Designing a minibinder against Pumilarin

Target, Pumilarin from Bacillus safensis: LAKEFGIPGSVAAVVLNVVEAGGAVTTIVSILTAVGSGGLSLIAAAGKETIRQYLKNEIKKKGRKAVIAW

Starting binder: NHHHKSKAQIRREFIALLKDTEGAAKMLRKDPKKAMRMIRRTIRKTERWADENEDDDKVQEQAREQKDALRYLLRRAAQ

This is the structural model for those sequences.
């Protein structure tokens, strides 16, 4: 998320904590929107999936640490 | 017992902090000064949560991440 979207690592970690806790999509969207254009770009990259499911799939593919760096 | 919280109670408190962070994030454009007050309050709550669970390494890591993210949002609100 840092390399591709410019999302600070601390914010990315909190977003992934919401995903892993089974937290609400609105929580994720609100935090990402507050980041600005990088957060909005990430929401758009999810396409037809919810941002929660999109990020959950990315964690499954590459692991939490790699997603934060992504 | 007040120095042996269940994992379920720790998780519920963490989710409440995440919801407080959502509230502040939603407020950031509408009323930046109010968002700053909400962020500072959430930082204090996160610190208390960490203090209450000193022996839980996962709580300490999550609290640090939460506080760093809140400090970032605080800077956003101030600009």
């Amino acid at each position: 998320l840092a390399k591709e979207f410019g999302i600070p690592g601390s914010v990315a970690a909190v977003v992934l904590n919401v995903v892993e806790a089974g937290g609400a999509v609105t929580t994720i969207v609100s935090i990402l929107t507050a980041v600005g254009s990088g957060g909005l770009s990430l929401i758009a990259a999810a396409g037809k999936e919810t941002i929660r499911q999109y990020l959950k799939n990315e964690i499954k593919k590459k692991g939490r640490k790699a997603v934060i760096a992504w | 017992n007040h120095h042996h919280k269940s994992k379920a109670q720790i998780r519920r408190e963490f989710i409440a902090l995440l919801k407080d962070t959502e509230g502040a994030a939603k407020m950031l454009r509408k009323d930046p000064k109010k968002a700053m007050r909400m962020i500072r309050r959430t930082i204090r709550k996160t610190e208390r949560w960490a203090d209450e669970n000193e022996d839980d390494d996962k709580v300490q890591e999550q609290a640090r991440e939460q506080k760093d993210a809140l400090r970032y949002l605080l800077r956003r609100a101030a600009q």

None of these binders has been made or tested, and all structures and binding effects are predictions.

Trial 1. Is the binder mutation E22T worth pursuing? Result: No, it is predicted to bind far worse than the starting design. E22, in the binder's first helix, lies against target T26 and T27 and hydrogen-bonds to both. With threonine there, the binder cannot be placed reliably on the target. The shorter, neutral side chain probably cannot reach the partners that glutamate does.

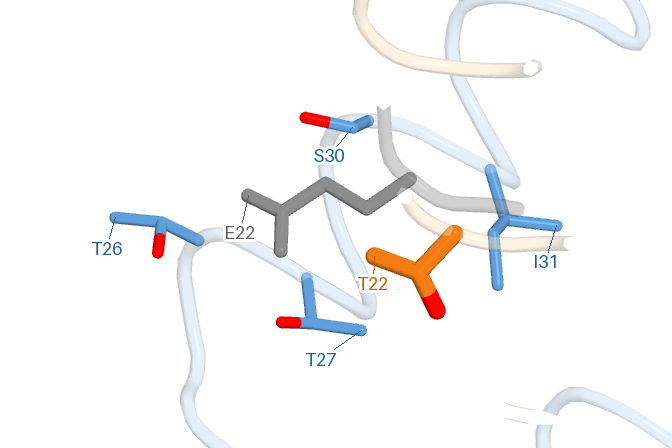
Binder mutation E22T, with the old side chain in gray, the new one in orange and target T26, T27, S30 and I31 in blue. Each close-up shows one of several predicted models, with close polar atoms joined by dashes; only those that persist from model to model count as bonds in the text.

Trial 2. Does the Y72F variant bind more tightly than the running best, still the starting design? Result: No, its computed binding is much weaker. Either ring at this third-helix position rests on target P8, V11 and V35. Elsewhere, binder R76 loses its hydrogen bond to the backbone of target V35, while binder R11, I15 and L28 gain contacts. These mixed shifts do not clearly explain so large a drop.

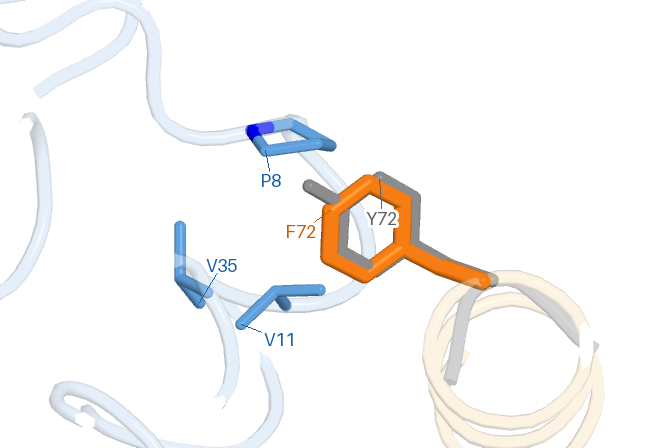
Binder mutation Y72F beside target P8, V11 and V35.

Trial 3. Is L18Y an improvement over the running best? Result: No, its predicted binding is on par, and leucine stays. L18, in the first helix, sits against target V18. Tyrosine keeps that contact and extends to target G23 and T27, while binder Q66 meets target V14. Touching more of the target brings no evident benefit here.

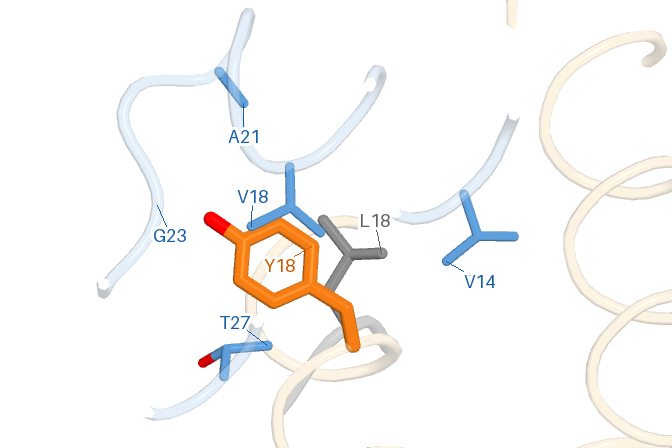
Binder mutation L18Y among target V14, V18, A21, G23 and T27.

Trial 4. Is R76S worth pursuing for binding? Result: No, it is expected to bind worse. From the third helix, R76 donates a hydrogen bond to the backbone of target V35, whereas serine only grazes target A34. Binder L28 and L73 settle against that alanine, but binder R11, E22 and E65 lose hydrogen bonds to target A21, T26 and N17, respectively. A long donor at position 76 may help hold the wider interface in register.

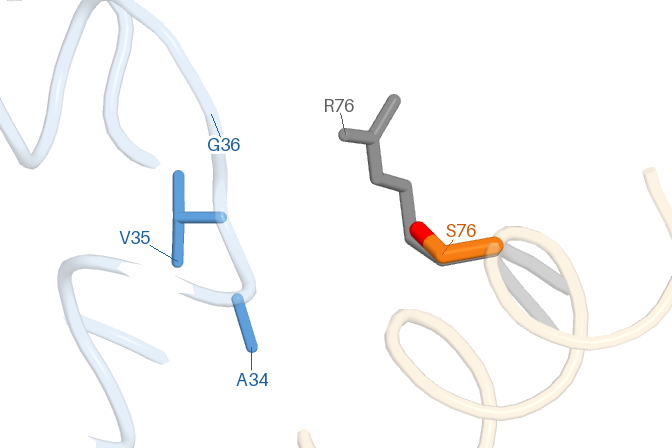
Binder mutation R76S near target A34, V35 and G36.

Trial 5. Does I15L make the binder hold the target more tightly? Result: Yes, tighter binding is predicted, and this becomes the running best. I15, in the first helix, has no consistent contact with the target, while leucine brushes target A21 and G23. Leucine generally suits a helix better than isoleucine, which may help, but such light contact does not establish a cause.

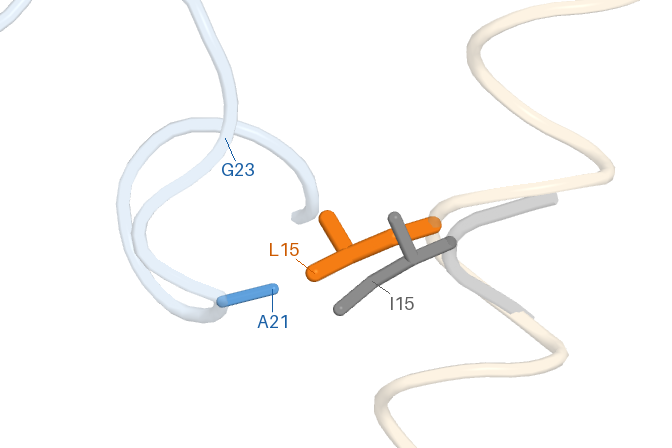
Binder mutation I15L with target A21 and G23.

Trial 6. Does L18F improve on the running best, which now carries I15L? Result: No, it is a step backward in predicted binding. Phenylalanine keeps leucine's contact with target V18 and adds target N17. Binder E22 and Q66 also gain contacts, but binder Y72 comes away from target V35. Since tyrosine is tolerated at position 18 in trial 3, ring size alone is an unlikely explanation.

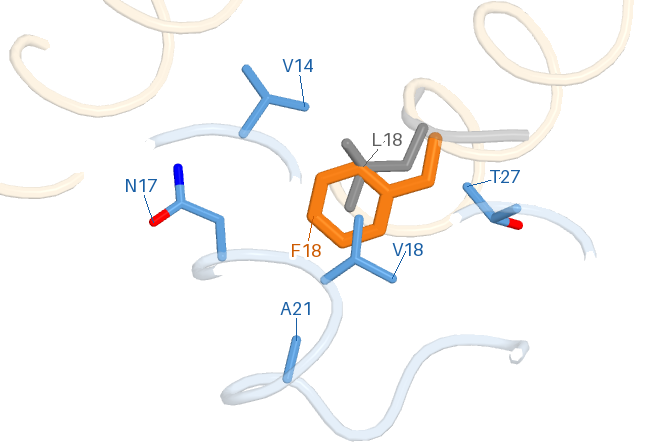
Binder mutation L18F among target V14, N17, V18, A21 and T27.

Trial 7. Is the A25N variant worth taking further? Result: No, its modelled binding is far worse. The small A25, in the first helix, fits against target S30. Asparagine adds a hydrogen bond to that residue's backbone and reaches target A34. Although other contacts also form, binder T21, K26 and Y72 separate from target I31, S30 and V35, respectively. The larger, polar side chain seems to disturb a close fit.

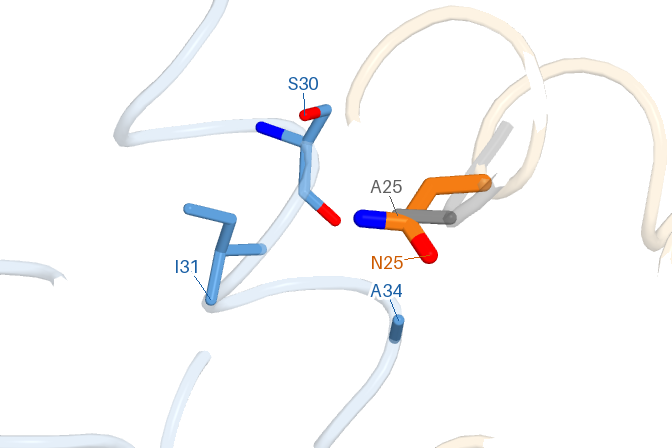
Binder mutation A25N beside target S30, I31 and A34.

Trial 8. Does the K34I variant bind more tightly than the running best? Result: No, it is predicted to bind far less tightly. Binder K34 lies in the second helix and makes no lasting contact with the target, yet the variant has no dependable bound arrangement. Replacing a charged residue with a branched hydrophobic one might unsettle the binder's own fold, but the contacts offer no explanation.

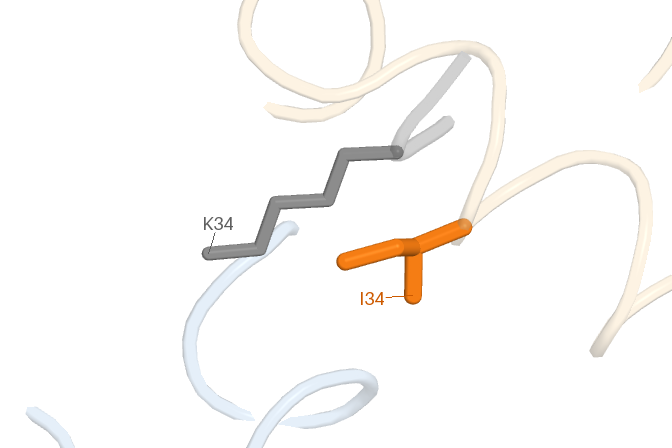
Binder mutation K34I, with the old binder laid onto the new pose and no target residue close enough to draw.

Trial 9. Is L73I an improvement for binding? Result: No, the prediction is a step backward. L73, in the third helix, only skims target A34, and isoleucine presses on it more fully. Binder E22 and R76 gain contact with target S30 and V35, respectively, while binder K26 and Y72 lose those same partners. Branching nearer the backbone may nudge the helices into a poorer fit.

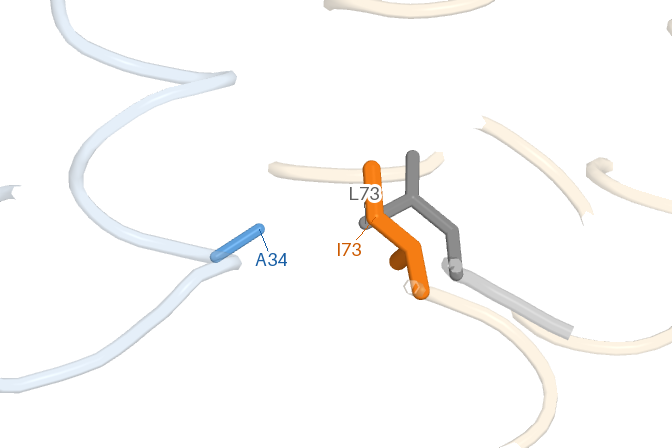
Binder mutation L73I next to target A34.

Trial 10. Is L28I worth pursuing? Result: Yes, it is predicted to bind slightly better, and it joins I15L in the running best. Leucine and isoleucine at this first-helix position both make only glancing contact with target A34, so the contacts do not account for the small gain.

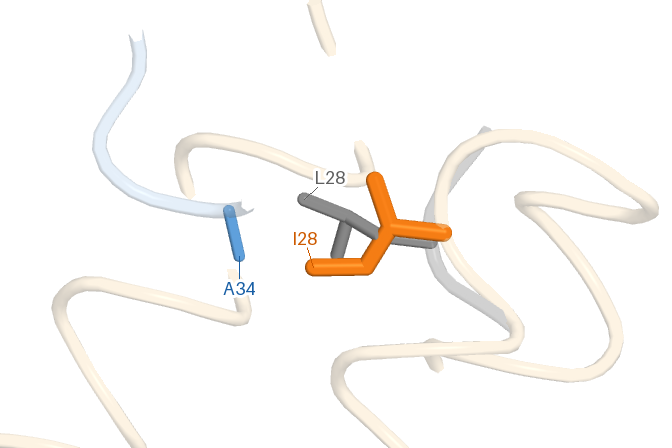
Binder mutation L28I next to target A34.

Trial 11. Does L15I, which restores the starting residue, tighten binding? Result: No, computed binding is about as tight as before, and L15 stays. Isoleucine gives up the light touch on target A21 and G23, while the backbone of binder A69 gains a hydrogen bond to target S10. Leucine's advantage in trial 5 does not show with I28 present, so it may depend on the surrounding sequence.

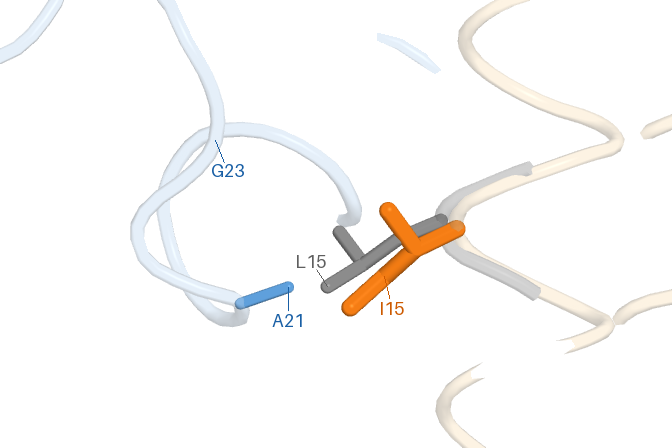
Binder mutation L15I with target A21 and G23.

Trial 12. Is E65N an improvement over the running best? Result: No, it is a large step backward in predicted binding. E65, in the third helix, rests on target A13, hydrogen-bonds to target N17 and forms a salt bridge with target R64. The shorter, uncharged asparagine keeps only the A13 contact. Losing both polar links probably outweighs the new contacts of binder Q66 and L73 with target V14 and A34.

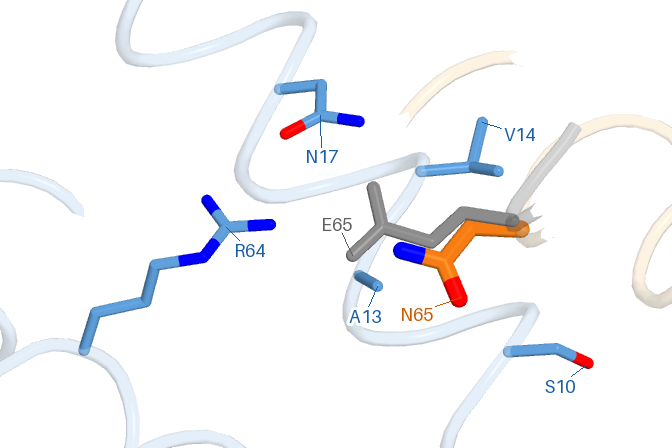
Binder mutation E65N among target S10, A13, V14, N17 and R64.

Trial 13. Is Y72F worth pursuing now that the binder carries I15L and L28I? Result: Not for binding, which is predicted to be essentially unchanged, so tyrosine stays. Phenylalanine again covers target P8, V11 and V35, and this time binder R76 keeps its hydrogen bonding. That may be why the outcome differs from trial 2, and it suggests that the hydroxyl's value depends on the rest of the binder.

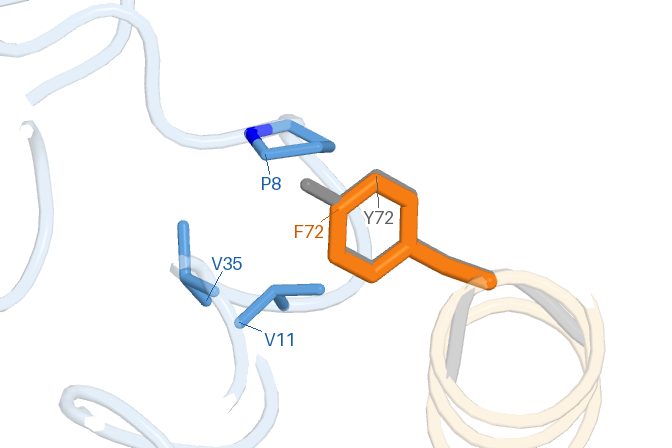
Binder mutation Y72F beside target P8, V11 and V35.

Trial 14. Does the R76K variant bind more tightly than the running best? Result: No, it is expected to bind about as tightly, and arginine stays. In this design R76 hydrogen-bonds to the backbone of target A34 and V35, and lysine keeps the bond to V35. Binder R11 trades its hydrogen bond to target A21 for simple contact, while binder E22 gains one to the backbone of target T27. Unlike serine, lysine appears long enough to stand in for arginine.

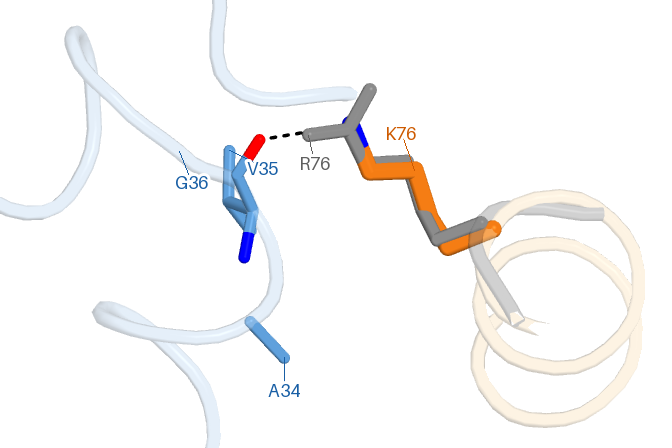
Binder mutation R76K near target A34, V35 and G36.

Trial 15. Does A69F improve on the running best? Result: No, predicted binding falls sharply. The methyl group of A69, in the third helix, nestles against target S10, V11 and V14. With phenylalanine, no trustworthy model of the complex emerges. The two proteins likely approach too closely here to leave room for a ring.

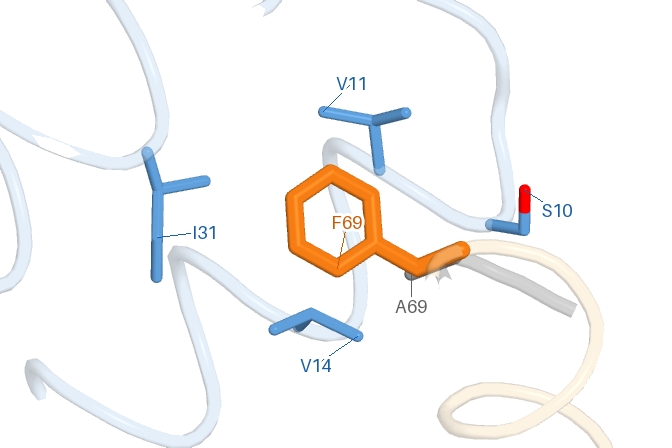
Binder mutation A69F among target S10, V11, V14 and I31.

Trial 16. Is F14Y worth pursuing for binding? Result: Yes, it is predicted to bind better, and it is carried forward with I15L and L28I. F14, in the first helix, leans on target N17. Tyrosine preserves that contact and adds a hydrogen bond to the same residue, while binder E22 gains one to the backbone of target T27. The hydroxyl plausibly helps by giving the target's amide a polar partner without sacrificing the ring's fit.

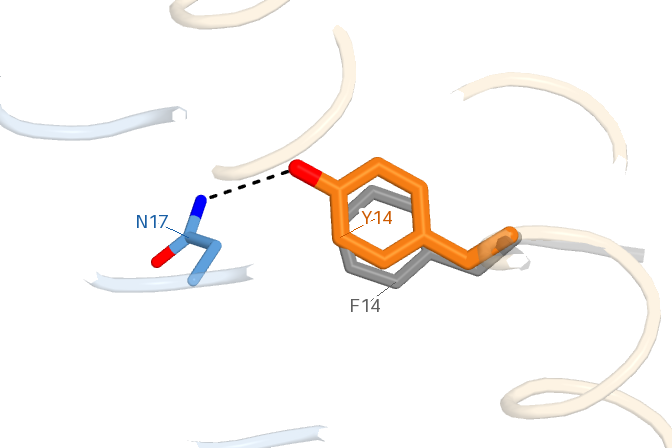
Binder mutation F14Y beside target N17.

Trial 17. Does the E22Y variant hold the target more tightly? Result: No, its modelled binding is far weaker, and glutamate stays. E22 hydrogen-bonds to target T26 and T27, including the backbone of T27, and with tyrosine the binder's position on the target becomes uncertain. As threonine also fares badly, this site seems to need glutamate's combination of reach and hydrogen-bond acceptors, which neither hydroxyl-bearing residue supplies.

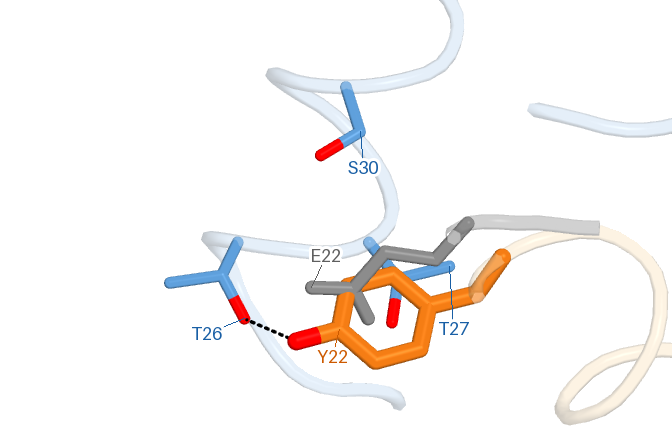
Binder mutation E22Y near target T26, T27 and S30.

The best design overall carries F14Y, I15L and L28I. It is predicted to bind far better than the starting design, and its interface is modelled with confidence.

Final binder: NHHHKSKAQIRREYLALLKDTEGAAKMIRKDPKKAMRMIRRTIRKTERWADENEDDDKVQEQAREQKDALRYLLRRAAQ

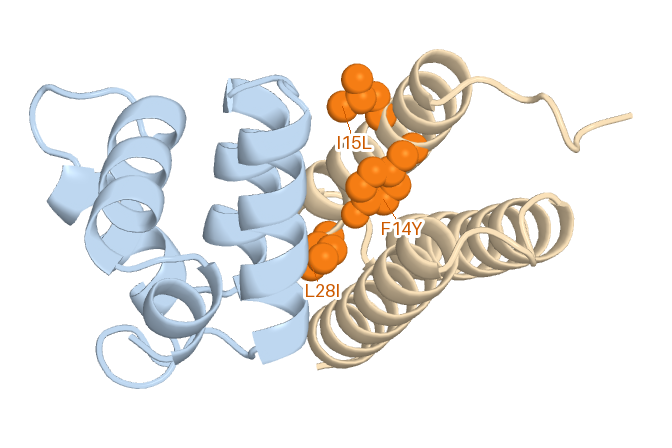
The whole final complex, with the target in pale blue, the binder in pale orange and the side chains that differ from the start as orange spheres.

The predictions favor a binder that meets Pumilarin with its first and third helices, each anchored by a glutamate: E22 for target T26 and T27, and E65 for target N17 and R64. They also favor tyrosine at binder position 14, hydrogen-bonded to target N17, and a long, positive side chain at 76, arginine or lysine, reaching the backbone of target V35.

Among the nonpolar contacts, the models prefer small alanines at binder position 25, against target S30, and at 69, against target S10, V11 and V14. Leucine suits binder positions 18 and 73, with tyrosine tolerated at 18. Tyrosine is the safer ring at 72, over target P8, V11 and V35. At the fringe, binder I28 helps slightly, and L15 helps in one of the two backgrounds compared. Binder R11, T21 and K26 also touch the target, but no trial varies them.

The predictions argue against replacing either glutamate, enlarging either alanine, shortening position 76 to serine, or introducing L18F, L73I or, away from the interface, K34I. An added contact is no guarantee of better predicted binding, and it looks most useful when the existing contacts survive.